Designing a minibinder for a Sphaerobacter PRC-barrel protein

A site made of strands and loops poses a chemical problem: its exposed backbone and polar side chains lie among hydrophobic groups, and a binder must cover the latter without leaving the former short of hydrogen bonds. The target here was a PRC-barrel domain-containing protein from Sphaerobacter, possibly a single domain of it, and the binder had 64 residues and two helices. All structures and outcomes were computed, so experiments might show different effects on binding.

Target sequence: MSEHRADIHRGVPVVDSDGRGVGIVAGVREDDFLVHRLEACGIYIPKDAVARVESDRVVLSRGVTDIELERWPREMHWPISAGAGGADDFPS

Starting binder: PPPPPAVVIAEMERQYERKIRELRSELSELMKKADEGSRETIREMFRYLDFAQELLDLMKRRQA

Here is the predicted structure of the unmutated complex.
Amino acid sequence: MSEHRADIHRGVPVVDSDGRGVGIVAGVREDDFLVHRLEACGIYIPKDAVARVESDRVVLSRGVTDIELERWPREMHWPISAGAGGADDFPS
Amino acid sequence: PPPPPAVVIAEMERQYERKIRELRSELSELMKKADEGSRETIREMFRYLDFAQELLDLMKRRQA
């Protein structure tokens, strides 16, 4: 594991290729990192999708619409879904 | 052109602050009405809000 991929760590804001806010890094794994998102389920973004890491943010190489089309794993980061039947969605 | 990074980050902070505050208030009201079967689930929801708050706090420190 390497936090050297490299300054990606909990609390770093993540933006897409157009500078739009995506979320906040919630955890880092060997090949991906979990991004908590306010209005959507958390998403595991592969480190390969990072265009660059700046001093104050992680910049992705994809736009938010492309990110939504990717089949990267989602996470239920909000127990509402657990109470509402386990979907990662929006029924609550 | 895209907005400056500091503007985007500040807006993310404000959105997180508002949402966490709203959900804490709603959960507090639900806890007052909770029967025994619901109480642990609501407690888990508070823990998840604490997790979101921790992320927000970490992000805010980077902006200082």
């Amino acid at each position: 594991m390497s936090e050297h991929r490299a300054d990606i760590h909990r609390g770093v804001p993540v933006v897409d290729s157009d500078g739009r806010g995506v979320g906040i890094v919630a955890g880092v794994r060997e090949d991906d990192f979990l991004v908590h998102r306010l209005e959507a389920c958390g998403i595991y973004i592969p480190k390969d999708a990072v265009a660059r890491v700046e001093s104050d943010r992680v910049v992705l190489s994809r736009g938010v619409t492309d990110i939504e089309l990717e089949r990267w794993p989602r996470e239920m980061h909000w127990p509402i879904s657990a109470g509402a039947g386990g979907a990662d969605d929006f029924p609550s | 052109p895209p907005p400056p990074p500091a503007v985007v980050i500040a807006e993310m902070e404000r959105q997180y602050e508002r949402k966490i505050r709203e959900l804490r208030s709603e959960l507090s009201e639900l806890m007052k009405k909770a029967d025994e079967g619901s109480r642990e689930t609501i407690r888990e929801m508070f823990r998840y809000l604490d997790f979101a708050q921790e992320l927000l706090d970490l992000m805010k420190r980077r902006q200082a």

Each mutant was made from the best design so far, the incumbent, and compared with it. All mutations were in the binder.

The first mutant combined Phe51Tyr, Leu55His and Arg62Ser in the second helix. Phe51 and Leu55 both lay against target Ala26 and His36, Leu55 also met Ile24, and Arg62 touched target Val12 and hydrogen-bonded to His9. The mutant came out far behind in the prediction, with no reliable binding position. Adding polar groups to a hydrophobic patch may have been costly, though the three effects could not be separated.

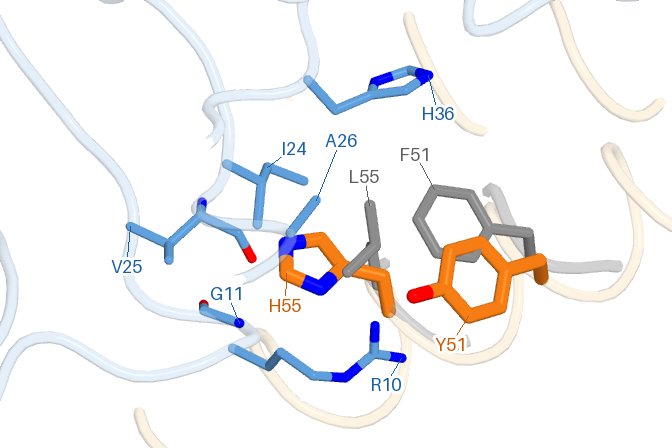
Leu55His and Phe51Tyr overlaid on the earlier pose near target Ile24, Ala26 and His36, with old side chains gray, new ones orange and target residues blue. These views use one predicted model apiece and draw its polar contacts as dashes; some don't hold up in repeat predictions, and the text doesn't count them.

Next came Tyr48Ile, Leu49Phe and Glu54Gln. Tyr48 rested on target His77 and Trp78 and hydrogen-bonded to the latter's backbone, Glu54 formed a salt bridge with target Arg10, and Leu49 had no steady partner. The modelled interaction became much weaker, and the pose uncertain. Losing the aromatic ring, its hydroxyl or the charge pair could each have contributed.

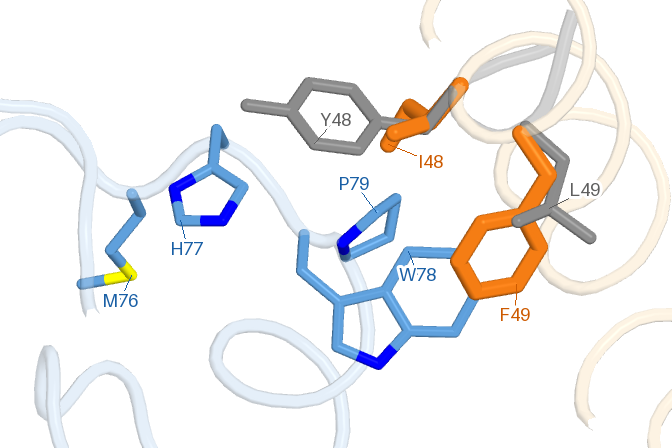
Tyr48Ile and Leu49Phe overlaid on the earlier pose near target His77, Trp78 and Pro79.

Pro1Ser and Glu40Arg changed two residues that had no lasting contact with the target. This pair came out ahead in the prediction and was carried forward. Neither new residue engaged the target, although binder Met12 gained contact with target Pro13. The contacts left the cause unclear.

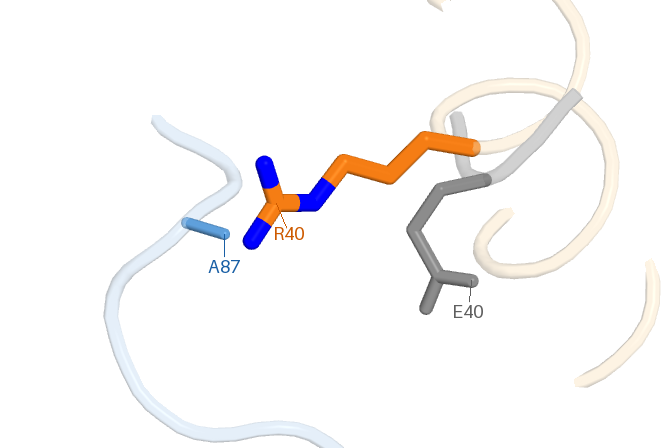
Glu40Arg near target Ala87, with the old binder overlaid on the new pose.

Phe51Lys was paired with Leu58Phe. In the incumbent, Phe51 touched target Ala26 and Trp78, and Leu58 covered target Arg10 and Gly11. The prediction put the mutant far behind and offered no dependable pose. Burying a lysine charge is expensive, and the larger ring at 58 may also have crowded the site.

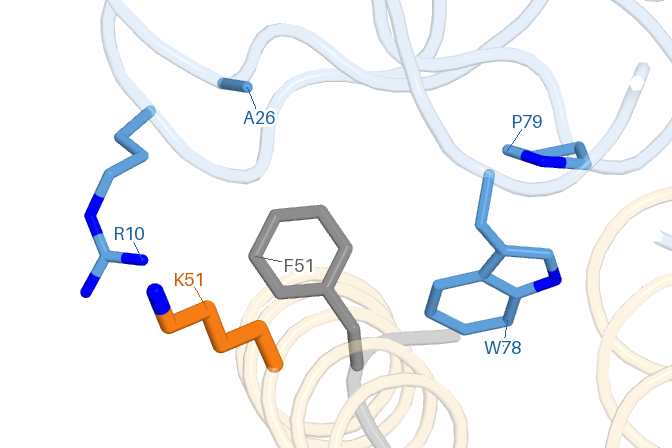
Phe51Lys with target Arg10, Ala26, Trp78 and Pro79.

Pro4Ser and Arg62Ala replaced a loop residue away from the interface and an arginine resting on target Val12. The modelled interaction was essentially unchanged, and the incumbent stayed. Ala62 lost the contact, while binder Ile9 reached target Arg57 and binder Gln63 hydrogen-bonded to the backbone of target Asp56. The arginine therefore seemed dispensable.

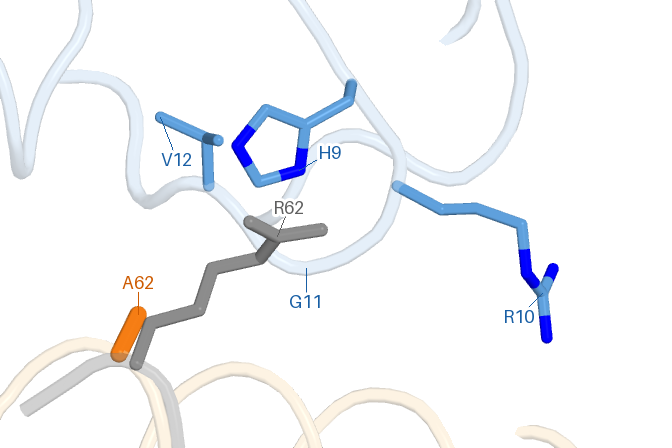
Arg62Ala beside target His9, Arg10, Gly11 and Val12.

Val8Leu, Met12Glu and Leu56Ile followed. Met12, in the first helix, lay across target Pro13, Gly21 and Gly23; Val8 only brushed target Val15 and residues 19 to 21, and Leu56 grazed target Ile24. Here the modelled interaction weakened sharply, and the binder could not be placed with confidence. Glutamate was a plausible cause, since proline and glycine offer no positive charge to compensate a buried carboxylate.

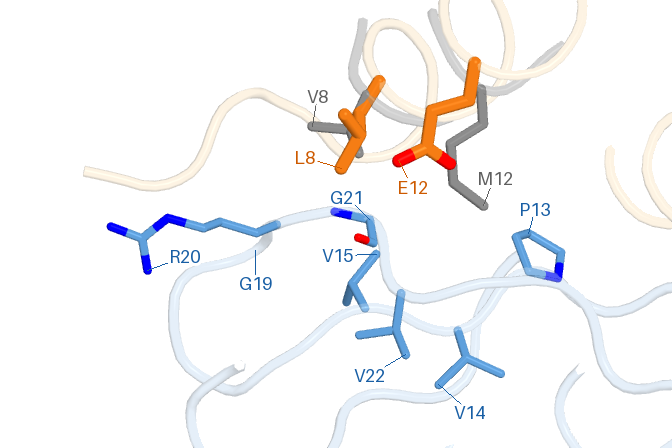
Met12Glu and Val8Leu overlaid on the earlier pose near target Pro13, Val15, Arg20 and Gly21.

Another mutant joined Lys33Arg, Met59Ser and Arg62Ala. Lys33 had no steady partner, Met59 sat on target Pro13 and Ile24, and Arg62 on target Val12. The modelled interaction grew stronger, making this the incumbent. Ser59 kept the Ile24 contact and formed a backbone-to-backbone hydrogen bond with target Gly11, while Ala62 skimmed target Asp56. Binder Val8 gained target Arg20, and binder Ile9 gained target Val15 and Arg57. Smaller side chains perhaps let the helix settle closer, but no single mutation could be credited.

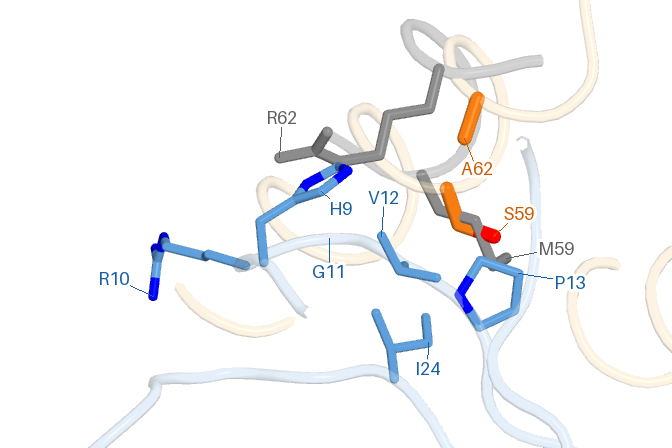
Met59Ser and Arg62Ala near target Gly11, Val12, Pro13 and Ile24.

Met12Ile and Ser25Ala altered the methionine on target Pro13, Gly21 and Gly23 and a serine outside the interface. The pair finished far behind in the prediction. Ile12 touched target Gly21 and Ile24, giving up Pro13 and Gly23. The recently gained contacts of binder Val8 and Ile9 disappeared, and Ile9 met target Asp56 instead. A shorter, branched side chain may have shifted the helix in this design.

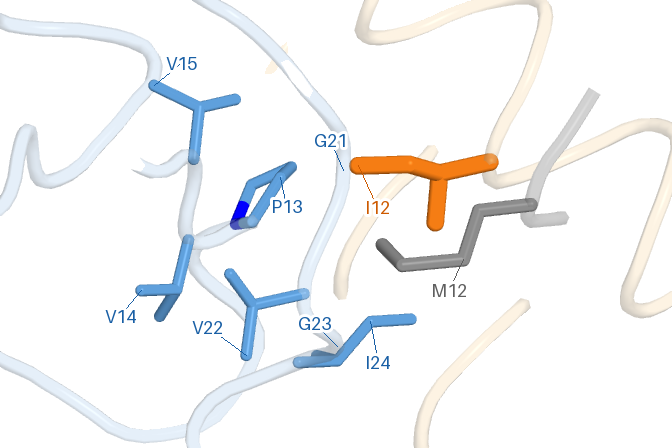
Met12Ile among target Pro13, Gly21, Gly23 and Ile24.

Ile9Met and Phe51Leu affected both helices: Ile9 nestled against target Pro13, Val15 and Arg57, and Phe51 against target Ala26 and His36. A much weaker modelled interaction resulted, without a trustworthy pose. Both replacements were hydrophobic, which suggested that shape mattered at one or both positions.

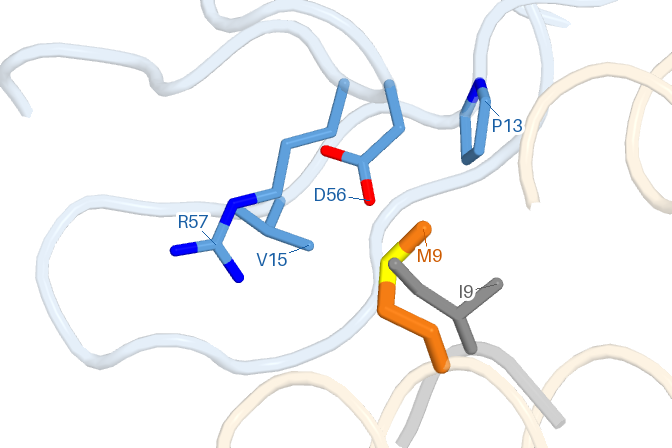
Ile9Met with target Pro13, Val15, Asp56 and Arg57.

Met12Ile was then combined with Glu26Ile and Glu36Ala. Of the old residues, only Met12 held steady contacts, again with target Pro13, Gly21 and Gly23. This mutant fell far behind in the prediction and had no convincing placement. Altered packing at 12 or the loss of two negative charges might have been responsible.

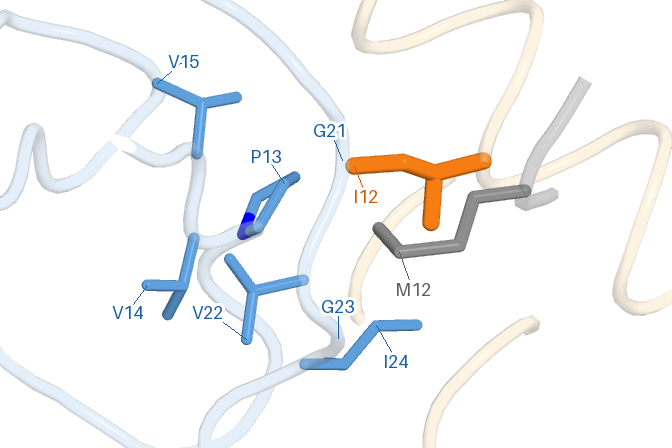
Met12Ile beside target Pro13 and the stretch from Gly21 to Ile24.

Pro4Ser, Val8Ala and Ala52Leu came next. Pro4 made no steady contact, Val8 leaned on target Gly19 and Arg20, and Ala52 scarcely reached target His36. The mutant came out ahead in the prediction and took over as incumbent. Leu52 now packed against His36, whereas Ala8 only skimmed target residues 19 to 21. Leucine may have filled a gap while alanine eased the fit at the loop, though neither was tested alone.

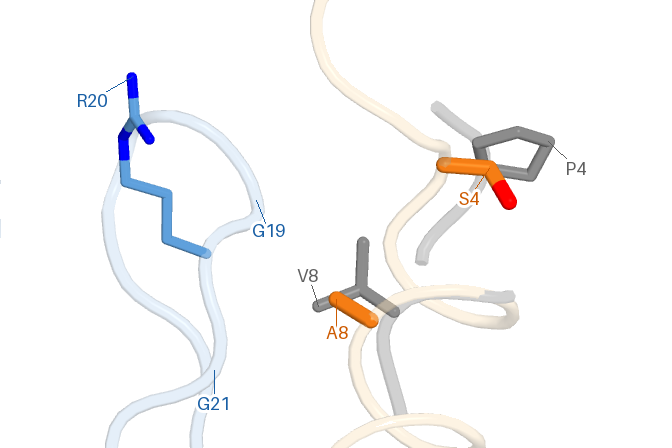
Val8Ala and Pro4Ser near target Gly19, Arg20 and Gly21.

On this background, Met12Ile was tried with Ser25Ala and Glu26Ile. Met12 still covered target Pro13, Gly21 and Gly23, Ser25 had no partner, and Glu26 just reached target Phe90. The modelled interaction was far weaker, and no clear pose emerged to explain why.

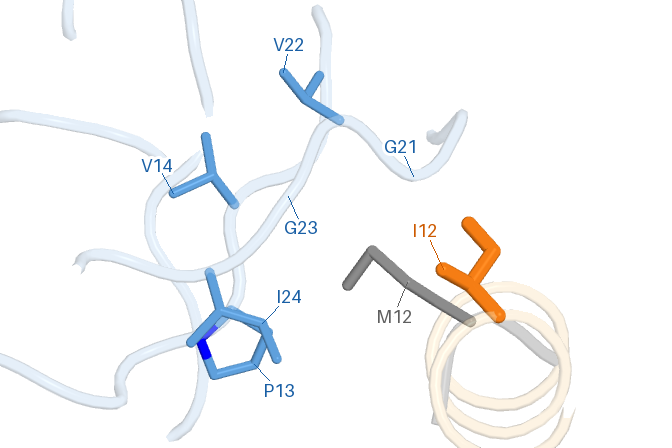
Met12Ile overlaid on the earlier pose near target Pro13, Gly21 and Gly23.

Met12Ile and Glu26Ile, replacing those same contacts, were also combined with Ser38Asn, at a position clear of the target. Again the prediction placed the mutant far behind, with its position unresolved. The shared pair seemed a likelier cause than the third mutation.

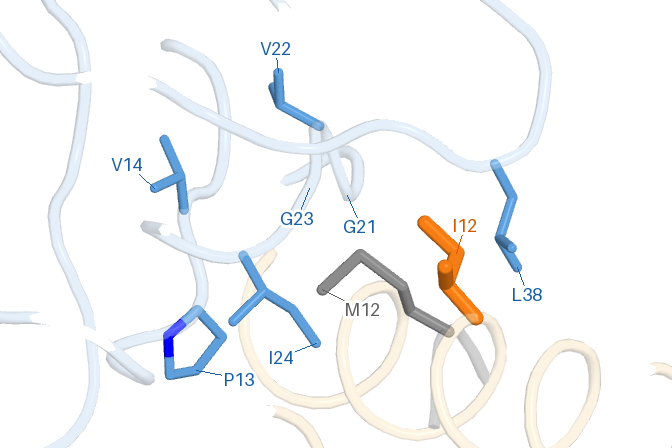
Met12Ile overlaid on the earlier pose with target Pro13, Gly23, Ile24 and Leu38.

Glu29Arg, at another position without a steady partner, then accompanied Met12Ile and Glu26Ile. The modelled interaction dropped steeply, and the pose was again unreliable. Every mutant carrying both isoleucines had now behaved this way, whatever accompanied them.

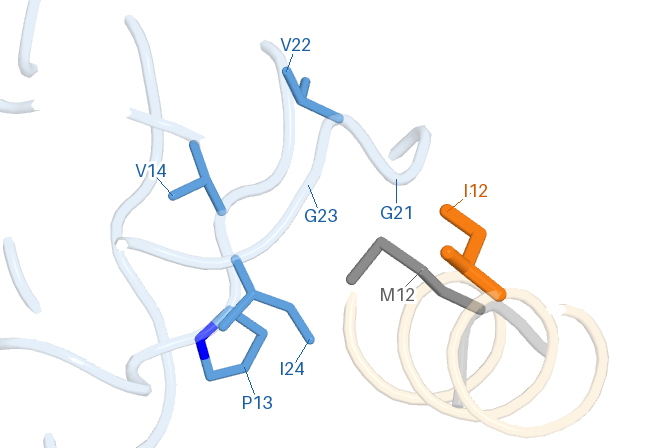
Met12Ile overlaid on the earlier pose beside target Pro13, Val14 and Gly21 to Ile24.

Met12Ile and Ser25Ala were then retested on the current incumbent, where Met12 still lay on target Pro13, Gly21 and Gly23 and Ser25 remained outside the interface. The pair came out about level in the prediction and was not adopted. Ile12 again touched target Gly21 and Ile24, and binder Leu52 lost its packing on target His36. The cost of this pair evidently depended on the background, perhaps because Ala8 left more room than Val8 had. Adding Glu26Ile to the same pair had brought a large predicted loss, which implicated that mutation, although Glu26's faint contact did not explain it.

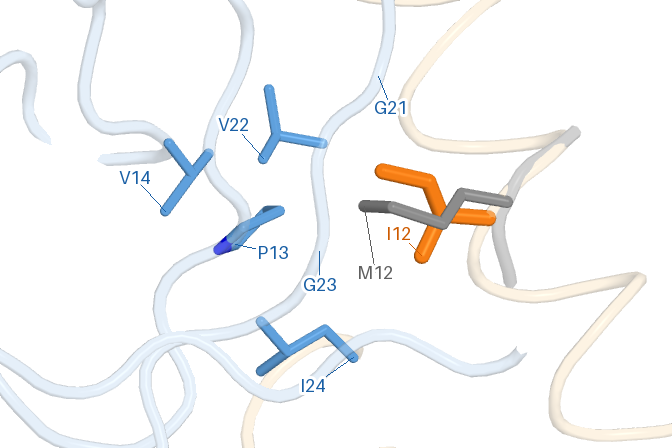
Met12Ile with target Pro13, Gly21, Val22, Gly23 and Ile24.

Ala6Gly, Tyr48Phe and Phe51Gln were made together. Ala6 brushed target Arg57, Tyr48 hydrogen-bonded to target His36 and rested on His77 and Trp78, and Phe51 touched target Ala26, His36 and His77. The modelled interaction got weaker. Gly6 still brushed Arg57, but Phe48, lacking the hydroxyl, lost the hydrogen bond and lay on target Trp78 and Pro79. Gln51 made no steady contact, and binder Met12 lost target Pro13. Reduced aromatic packing and the missing bond probably contributed, and glycine may have loosened the helix.

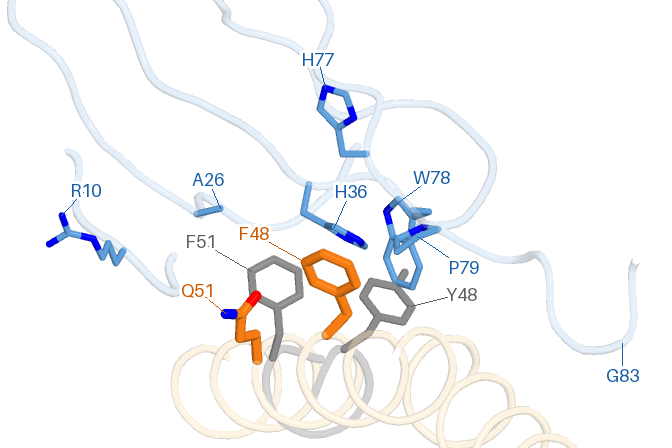
Tyr48Phe and Phe51Gln near target Ala26, His36, His77, Trp78 and Pro79.

The best design overall carried Pro1Ser, Pro4Ser, Val8Ala, Lys33Arg, Glu40Arg, Ala52Leu, Met59Ser and Arg62Ala. It came out far ahead of the start in the prediction, with a confidently modelled interface.

Final binder: SPPSPAVAIAEMERQYERKIRELRSELSELMKRADEGSRRTIREMFRYLDFLQELLDLSKRAQA

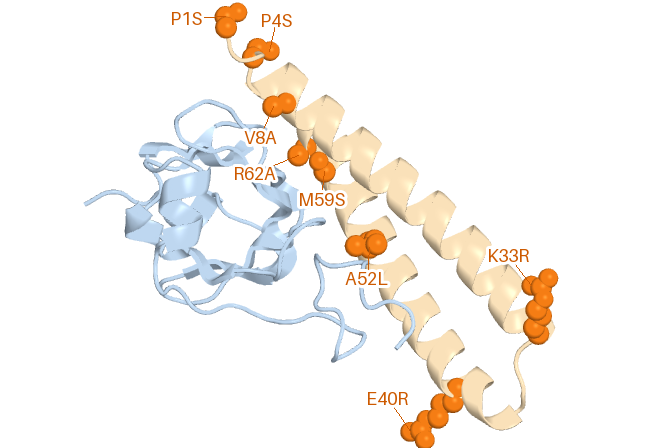
The final complex, with the target pale blue, the binder pale orange and side chains that differ from the start as orange spheres.

For this target, the predictions favored broad hydrophobic coverage secured by a few polar bonds. On the binder's first helix, Ile9 and Met12 covered the surface around target Pro13, and Tyr16, never mutated, packed on target Ile24, His36 and Leu38 while hydrogen-bonding to His36. On the second, they favored aromatic Tyr48 and Phe51 near target His36 and His77, leucines at 52, 55 and 58 across the patch from His36 to Gly11, and acidic Glu54 opposite target Arg10. Small side chains suited binder positions 8, 59 and 62.

The predictions argued against charged or polar replacements at binder positions 12, 51 and 55, against any of the tested substitutes for Tyr48 or Phe51, and against isoleucine at both 12 and 26. Because the mutations came in groups, these preferences were firmer for combinations than for any single residue.